User: The target is a helix-turn-helix transcriptional regulator from an Oscillospiraceae bacterium.

Target sequence: MTVSDRIRAKMNELGLSYGEVSAATGLAKSAVHRYATGSTDKVPTEALEKLARALGVTPGYLTGWEQERPHTLAAHFEGEEFSDEELKEIEDFVRFVKSKRTR

Starting binder: SLTKEERKEQRKQDKKEVLEYGMKILKKLKKKLKKAQKQLKKPNSSHAQTLQRTIIISEALIDFVSSQIYDFFDELGGDPSDFDEVDALLAA

Folding the sequences together gives this model.
């Protein structure tokens, strides 16, 4: 999976347009489109950091070296860093948001 | 069935509810992040690896929760000003 594949997949998951990502990152819309479609093999480090922030992930997620973000991080906790209750609260919020979408 | 005005008011209320709920979670995550960062700066941090993991996970969860709020507002025809409160919290 390439960096552009991950950018595009995350944009689709989050429902973000190229214009919305452009506004959030300060990158030109044409640059966001090129990075998301793989029209360039290189994403400058500064752009990668901005894209990651706008997409709610880390630069490591986009490059693929941090492939198991939050799932694997939670497994690594074993309840030490975050309690089951803290994680459940986040899950409850996601369910609450979904309930507002499906009405 | 709801009228057009009632649907408009319902969407406004839904935005408010999602924002309020999401902000509570973001504030808790920011507090946990800042506490871990403060403890990691101590000369004798005995749990440096655990604190580093807490920071990474807190940042990831903050990004995830804020994205849920951004996505929901954009789906309802987002105004850029809708995000001011979230952006201010994340910048603090």
């Amino acid at each position: 999976m390439t960096v552009s594949d991950r950018i595009r997949a995350k944009m689709n998951e989050l429902g973000l347009s190229y214009g919305e990502v452009s506004a959030a990152t300060g990158l030109a819309k044409s640059a966001v489109h090129r990075y998301a479609t793989g029209s360039t093999d290189k994403v400058p480090t500064e752009a990668l950091e901005k894209l990651a922030r706008a997409l709610g992930v880390t630069p490591g997620y986009l490059t693929g070296w941090e492939q198991e973000r939050p799932h694997t991080l939670a497994a690594h906790f074993e309840g030490e860093e975050f309690s089951d209750e803290e994680l459940k609260e986040i899950e409850d919020f996601v369910r609450f948001v979904k309930s507002k979408r499906t009405r | 069935s709801l009228t057009k005005e009632e649907r408009k008011e319902q969407r406004k209320q839904d935005k408010k509810e999602v924002l309020e709920y999401g902000m509570k979670i973001l504030k808790k995550l920011k507090k946990k992040l800042k506490k871990a960062q403060k403890q990691l700066k101590k000369p004798n941090s005995s749990h440096a690896q655990t604190l580093q993991r807490t920071i990474i996970i807190s940042e990831a969860l903050i990004d995830f929760v804020s994205s849920q709020i951004y996505d929901f507002f954009d789906e309802l025809g987002g105004d850029p000003s809708d995000f001011d409160e979230v952006d201010a919290l994340l910048a603090a």

Reply: Every structure and effect described here is a computational prediction, not a measurement.

User: The first mutant combines E59K, A60I and Y70R, at binder positions with no steady target contact. What happens?

Reply: The modelled interface improves, and this becomes the parent, the best design so far. I60 grazes the target's F77, while K59 and R70 make no lasting contact, so the contacts do little to explain the gain.

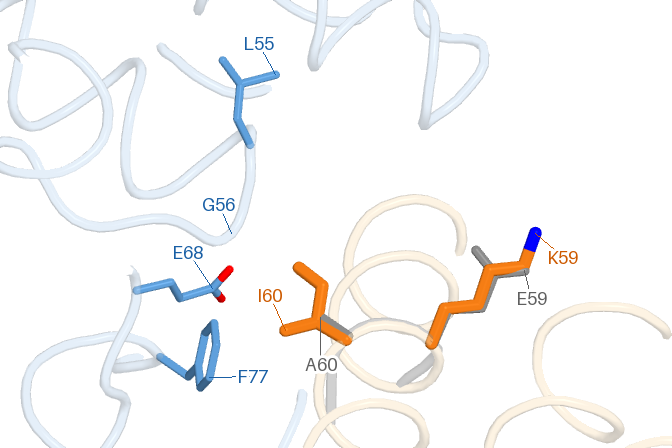
A60I and E59K near target L55, G56 and F77, with the old binder superimposed; old side chains are gray, new ones orange and target residues blue. Throughout, dashed lines are the polar contacts of just the one model drawn; the text goes by what most predictions agree on, which may be fewer bonds.

User: What about R53A with F73H? Binder R53 forms a salt bridge with target E81, and F73 has no steady partner.

Reply: Predicted binding is essentially unchanged, so the parent stays. A53 rests against the target's F77 and E80, and H73 remains unengaged. The salt bridge appears dispensable here.

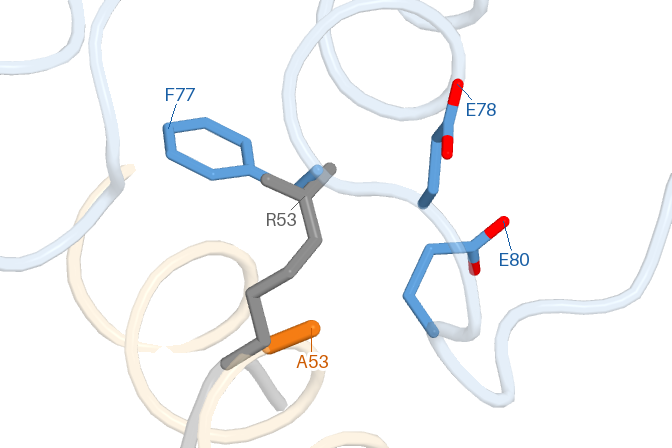
R53A beside target F77, E78 and E80, with the old binder superimposed.

User: And G22W? This glycine in the binder's first helix only brushes target F93.

Reply: It is predicted to be severely damaging and is dropped. The mutant has no reliable docked position; tryptophan probably cannot fit where the helices approach so closely.

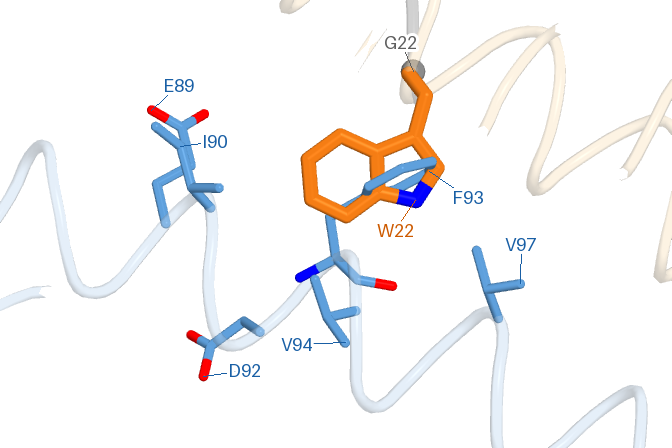
G22W laid onto the parent's pose, near target I90, F93 and V94.

User: How do Q52A, I57R and S58A fare together? Q52 has no steady contact, I57 lies against target F77 and F82, and S58 grazes F82.

Reply: They are predicted to strengthen binding, giving a new parent. A52 settles on target A23 and A24, and binder Q49 gains a hydrogen bond to A24's backbone. R57 keeps both phenylalanines and reaches E81, despite nearing the target's like-charged R53; A58 still grazes F82. A closer fit around A24 may help, though no edit is isolated.

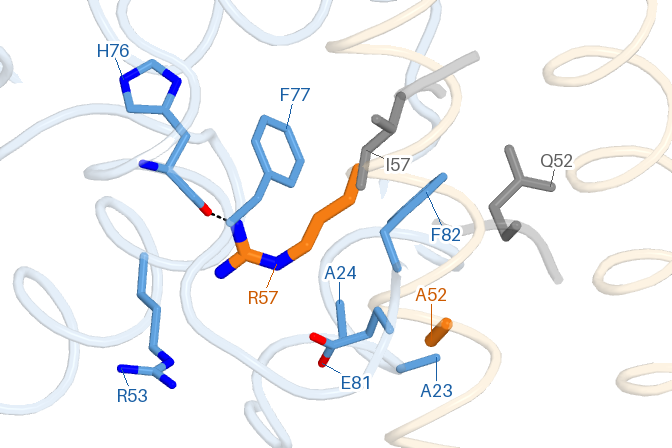
I57R and Q52A with target A23, A24, R53, F77, E81 and F82.

User: Suppose that alanine, resting on target A23 and A24, is enlarged by A52V?

Reply: The mutant is a poorer predicted binder and is set aside. Valine touches the same residues, but binder Q49 loses its hold on A24. The branched side chain may prop the surfaces apart.

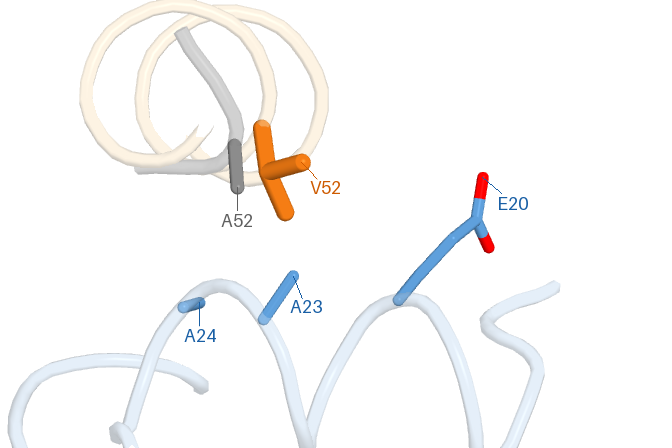
A52V facing target E20, A23 and A24.

User: What of E17G, Y21L and F64N? E17 touches target F96 and pairs with K100, Y21 meets F93 and F96, and F64 meets L73, I90 and V94.

Reply: The combination is predicted to be tolerated, without displacing the parent. L21 retains both aromatic partners, whereas G17 merely skims F96 and N64 skims L73. The lost salt bridge and packing seem not to be essential.

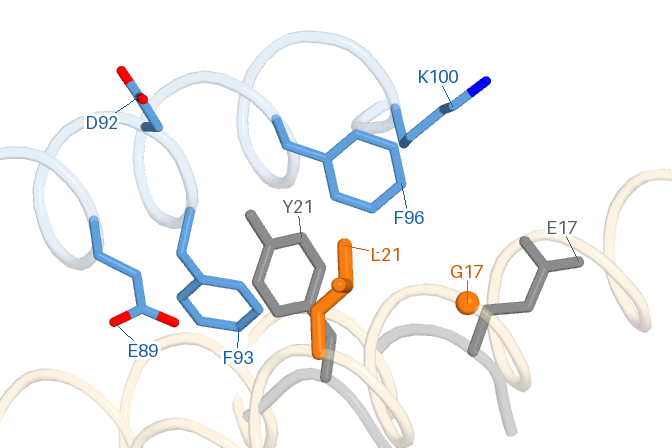
Y21L and E17G near target F93, F96 and K100.

User: How about R53K, L61Y and F72I? Binder R53 touches target A24 and pairs with E81. L61 sits among L73, F77, F82 and I90, and F72 against V97, K100 and R101.

Reply: The modelled interface deteriorates sharply, so the parent stands. The binder shifts: K53 meets target L14, Y61 meets F82, L87 and I90, and I72 keeps only R101. Binder Q49 also leaves A24. Tyrosine's hydroxyl may suit the oily pocket badly, but the edits cannot be separated.

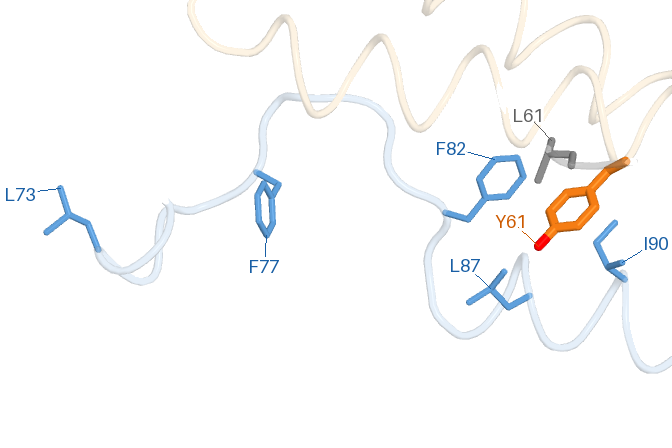
L61Y among target L73, F77, F82, L87 and I90.

User: And F72N alone, replacing the ring that lies along target V97, K100 and R101?

Reply: Predicted binding is about the same, and the parent is kept. N72 touches only V97, suggesting that the ring's wider packing adds little.

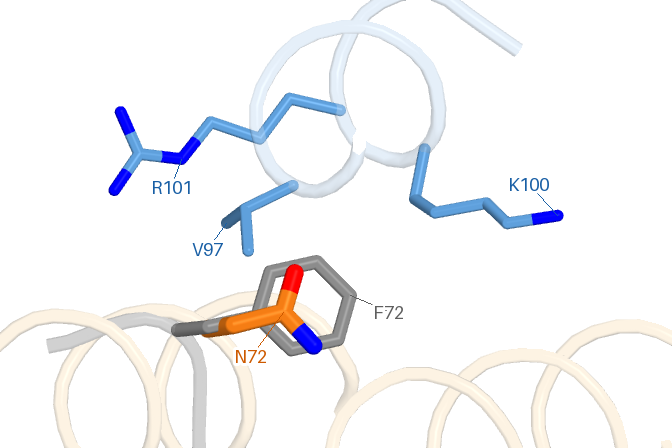
F72N beside target V97, K100 and R101.

User: What if R53A is paired with D63S? Binder R53 still touches target A24 and pairs with E81, while D63 lies on L14, close to E13.

Reply: This is a better predicted binder and takes over as the parent. A53 touches E81, and S63 lightly contacts E13 and L14. Relieving repulsion between D63 and E13 is a plausible cause, since R53A brought no gain earlier, although that mutant had a different parent and partner edit.

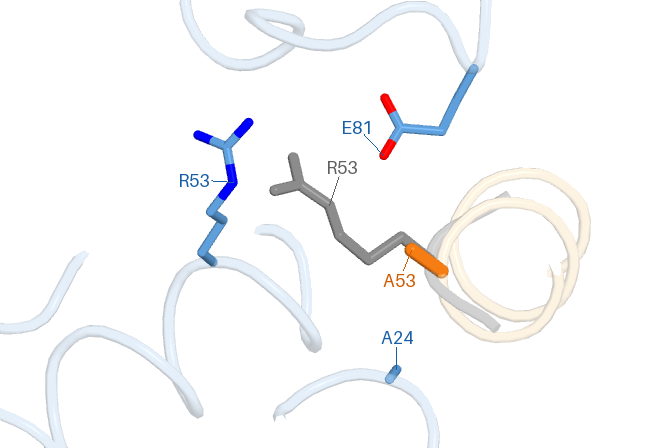
R53A with target A24, R53 and E81.

User: Next, L29F, L61A and E75W? L29 touches target F82 and I90, L61 touches those and F77, and E75 forms a salt bridge with R101.

Reply: Predicted binding is greatly reduced, and the edits are discarded. F29 adds target E86, but A61 retains only F82, and W75 lies on R101 without the charge pairing. Binder K32 also loses its hydrogen bond to E81's backbone. An underfilled pocket at position 61 could be part of the cost.

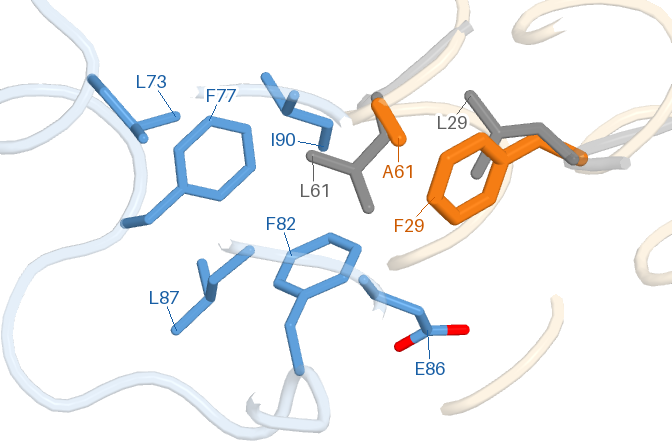
L61A and L29F near target F77, F82, E86 and I90.

User: What does Q49M do? The glutamine rests on target A24 and hydrogen-bonds to its backbone.

Reply: It is predicted to weaken binding, so glutamine stays. Methionine still touches A24 but cannot replace the hydrogen bond. That loss probably matters, even though binder K59 gains one to target G15's backbone.

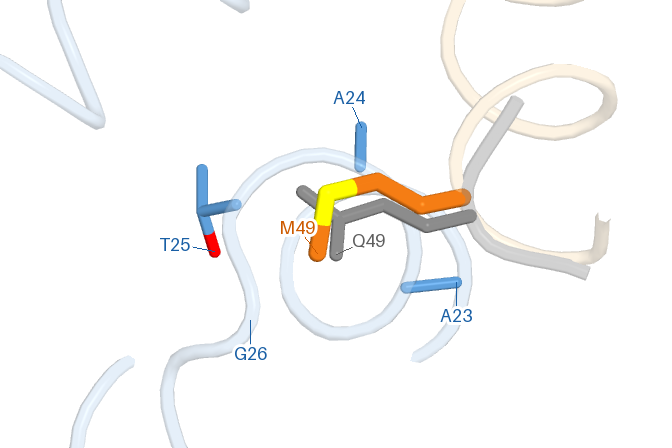
Q49M beside target A23, A24, T25 and G26.

User: And Q49S with K59R and I69V? Q49 holds target A24, K59 now lies on L16 and pairs with E20, and I69 touches F93.

Reply: This mutant is a far poorer predicted binder and goes no further. R59 preserves lysine's contacts and bonds to G15's backbone, and V69 still meets F93, but S49 has no steady partner. Losing A24 is the likeliest contributor, consistent with Q49M.

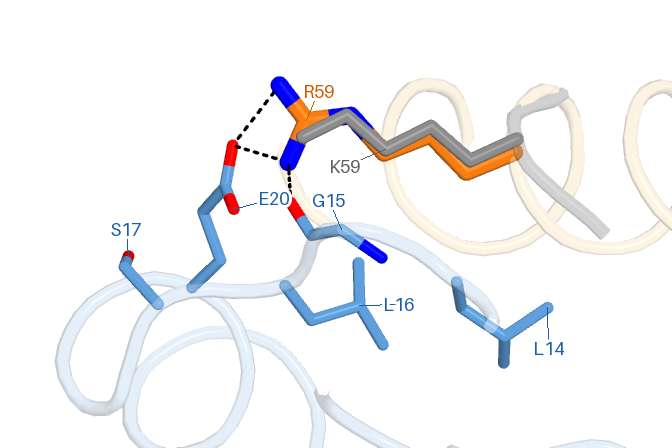
K59R with target G15, L16 and E20.

User: What follows from A52T, R57I and K59P? A52 sits on target A23 and A24, R57 on F77 and F82, and K59 on L16 while pairing with E20.

Reply: Together they are predicted to be very damaging, leaving the parent in place. The pose moves, T52 and P59 lose steady contact, and binder Q49 and I56 release target A24 and L16. I57 touches F77, E81 and F82. Proline may distort the binder's second helix, and branched threonine may repeat valine's problem.

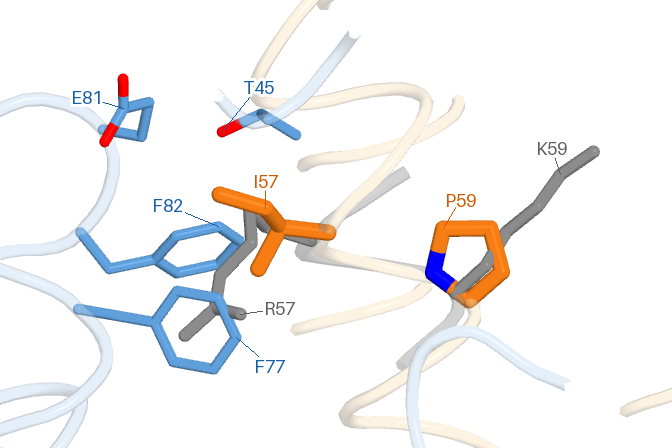
R57I and K59P with the old binder superimposed, near target F77, E81 and F82.

User: How does L61F fare? The leucine contacts target F77, F82 and I90.

Reply: The edit is predicted to be advantageous and joins the parent. F61 keeps those partners and adds L73 and L87, although binder I25 and L29 lose I90. A larger, wholly nonpolar ring apparently fills this pocket better.

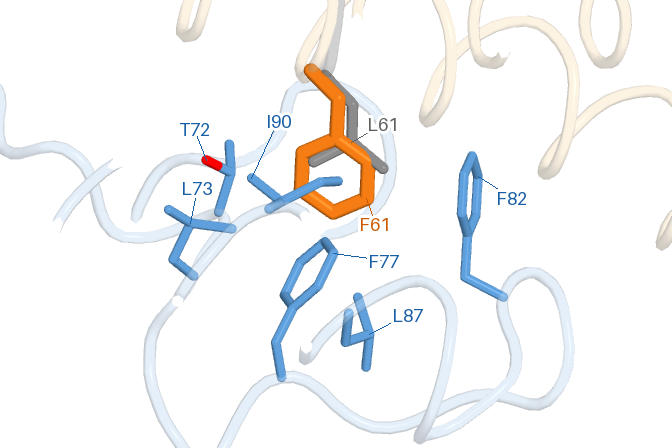
F61 from the L61F edit among target L73, F77, F82, L87 and I90.

User: And I60R, where the isoleucine now nestles against target L14 and L55?

Reply: The modelled interface deteriorates badly, so isoleucine is retained. R60 keeps L14 but trades L55 for G56. Placing a charge on this hydrophobic patch is probably costly, despite new contacts elsewhere with target A54 and H76.

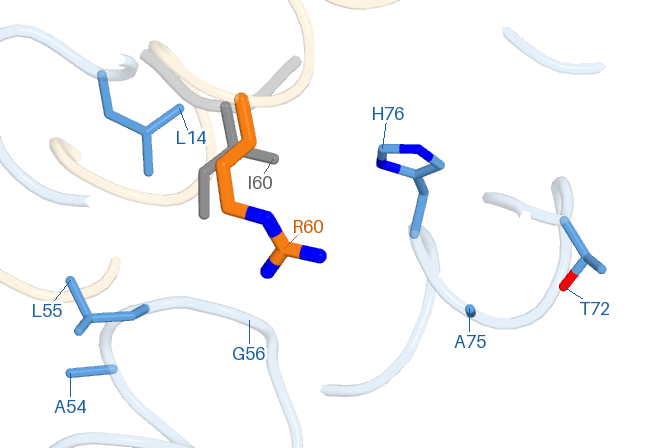
I60R near target L14, A54, L55, G56 and H76.

User: What about R57Y with F61W? R57 lies on target F77 and F82 and pairs with E81, while F61 contacts L73, F77, F82, L87 and I90.

Reply: Predicted binding is reduced, and the parent remains. Y57 abandons its old partners for target G56 and a hydrogen bond to the backbone of target R53. W61 keeps phenylalanine's contacts, so position 57 looks the likelier cause, though tryptophan could also crowd the pocket.

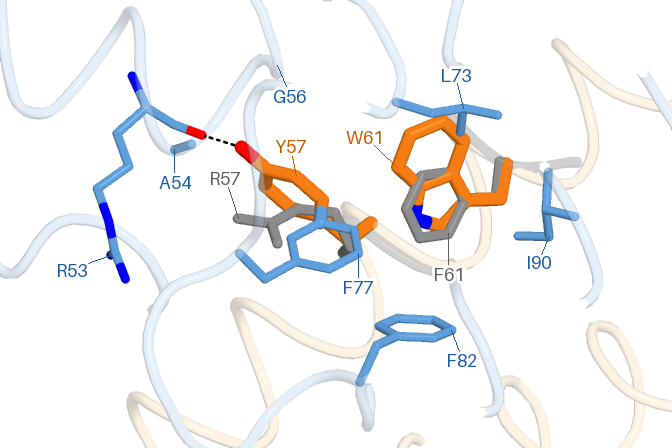
F61W and R57Y with target R53, G56, F77, F82 and I90.

User: Which design is best overall?

Reply: The parent carrying Q52A, R53A, I57R, S58A, E59K, A60I, L61F, D63S and Y70R. It is a far better predicted binder than the start, with a confidently modelled interface.

Final binder: SLTKEERKEQRKQDKKEVLEYGMKILKKLKKKLKKAQKQLKKPNSSHAQTLAATIIRAKIFISFVSSQIRDFFDELGGDPSDFDEVDALLAA

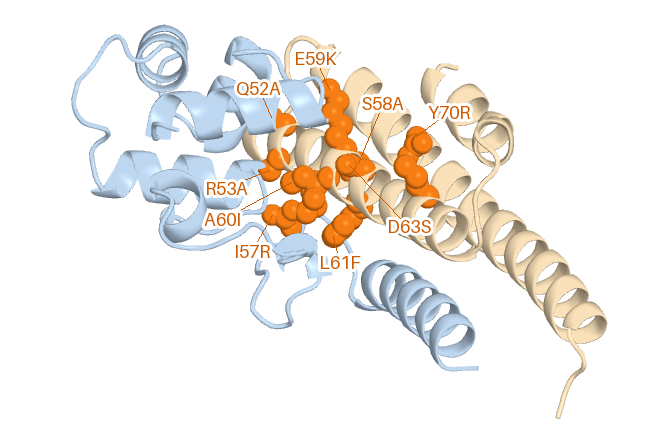
The final complex, with the target pale blue, the binder pale orange and side chains changed from the start as orange spheres.

User: What does this target want from a binder?

Reply: The predictions favor a hydrophobic core on the binder's second helix: phenylalanine at 61 for the target's pocket around F77, F82 and I90, and isoleucine at 60 for L14 and L55. At target A23 and A24, they favor a small alanine at 52 and a hydrogen-bonding glutamine at 49. Less certainly, because these edits came in groups, they favor K59 facing target E20, R57 facing E81, and an uncharged residue at 63 beside E13.

The binder's first helix covers target F93 and F96, and seems to need room left at position 22. The ring at 72 appears optional, as do, within combined edits, the side chains at 17 and 64. The predictions argue against great bulk at 22, branching at 52, a positive charge at 60, losing the hydrogen bond from 49 and, more tentatively, proline at 59.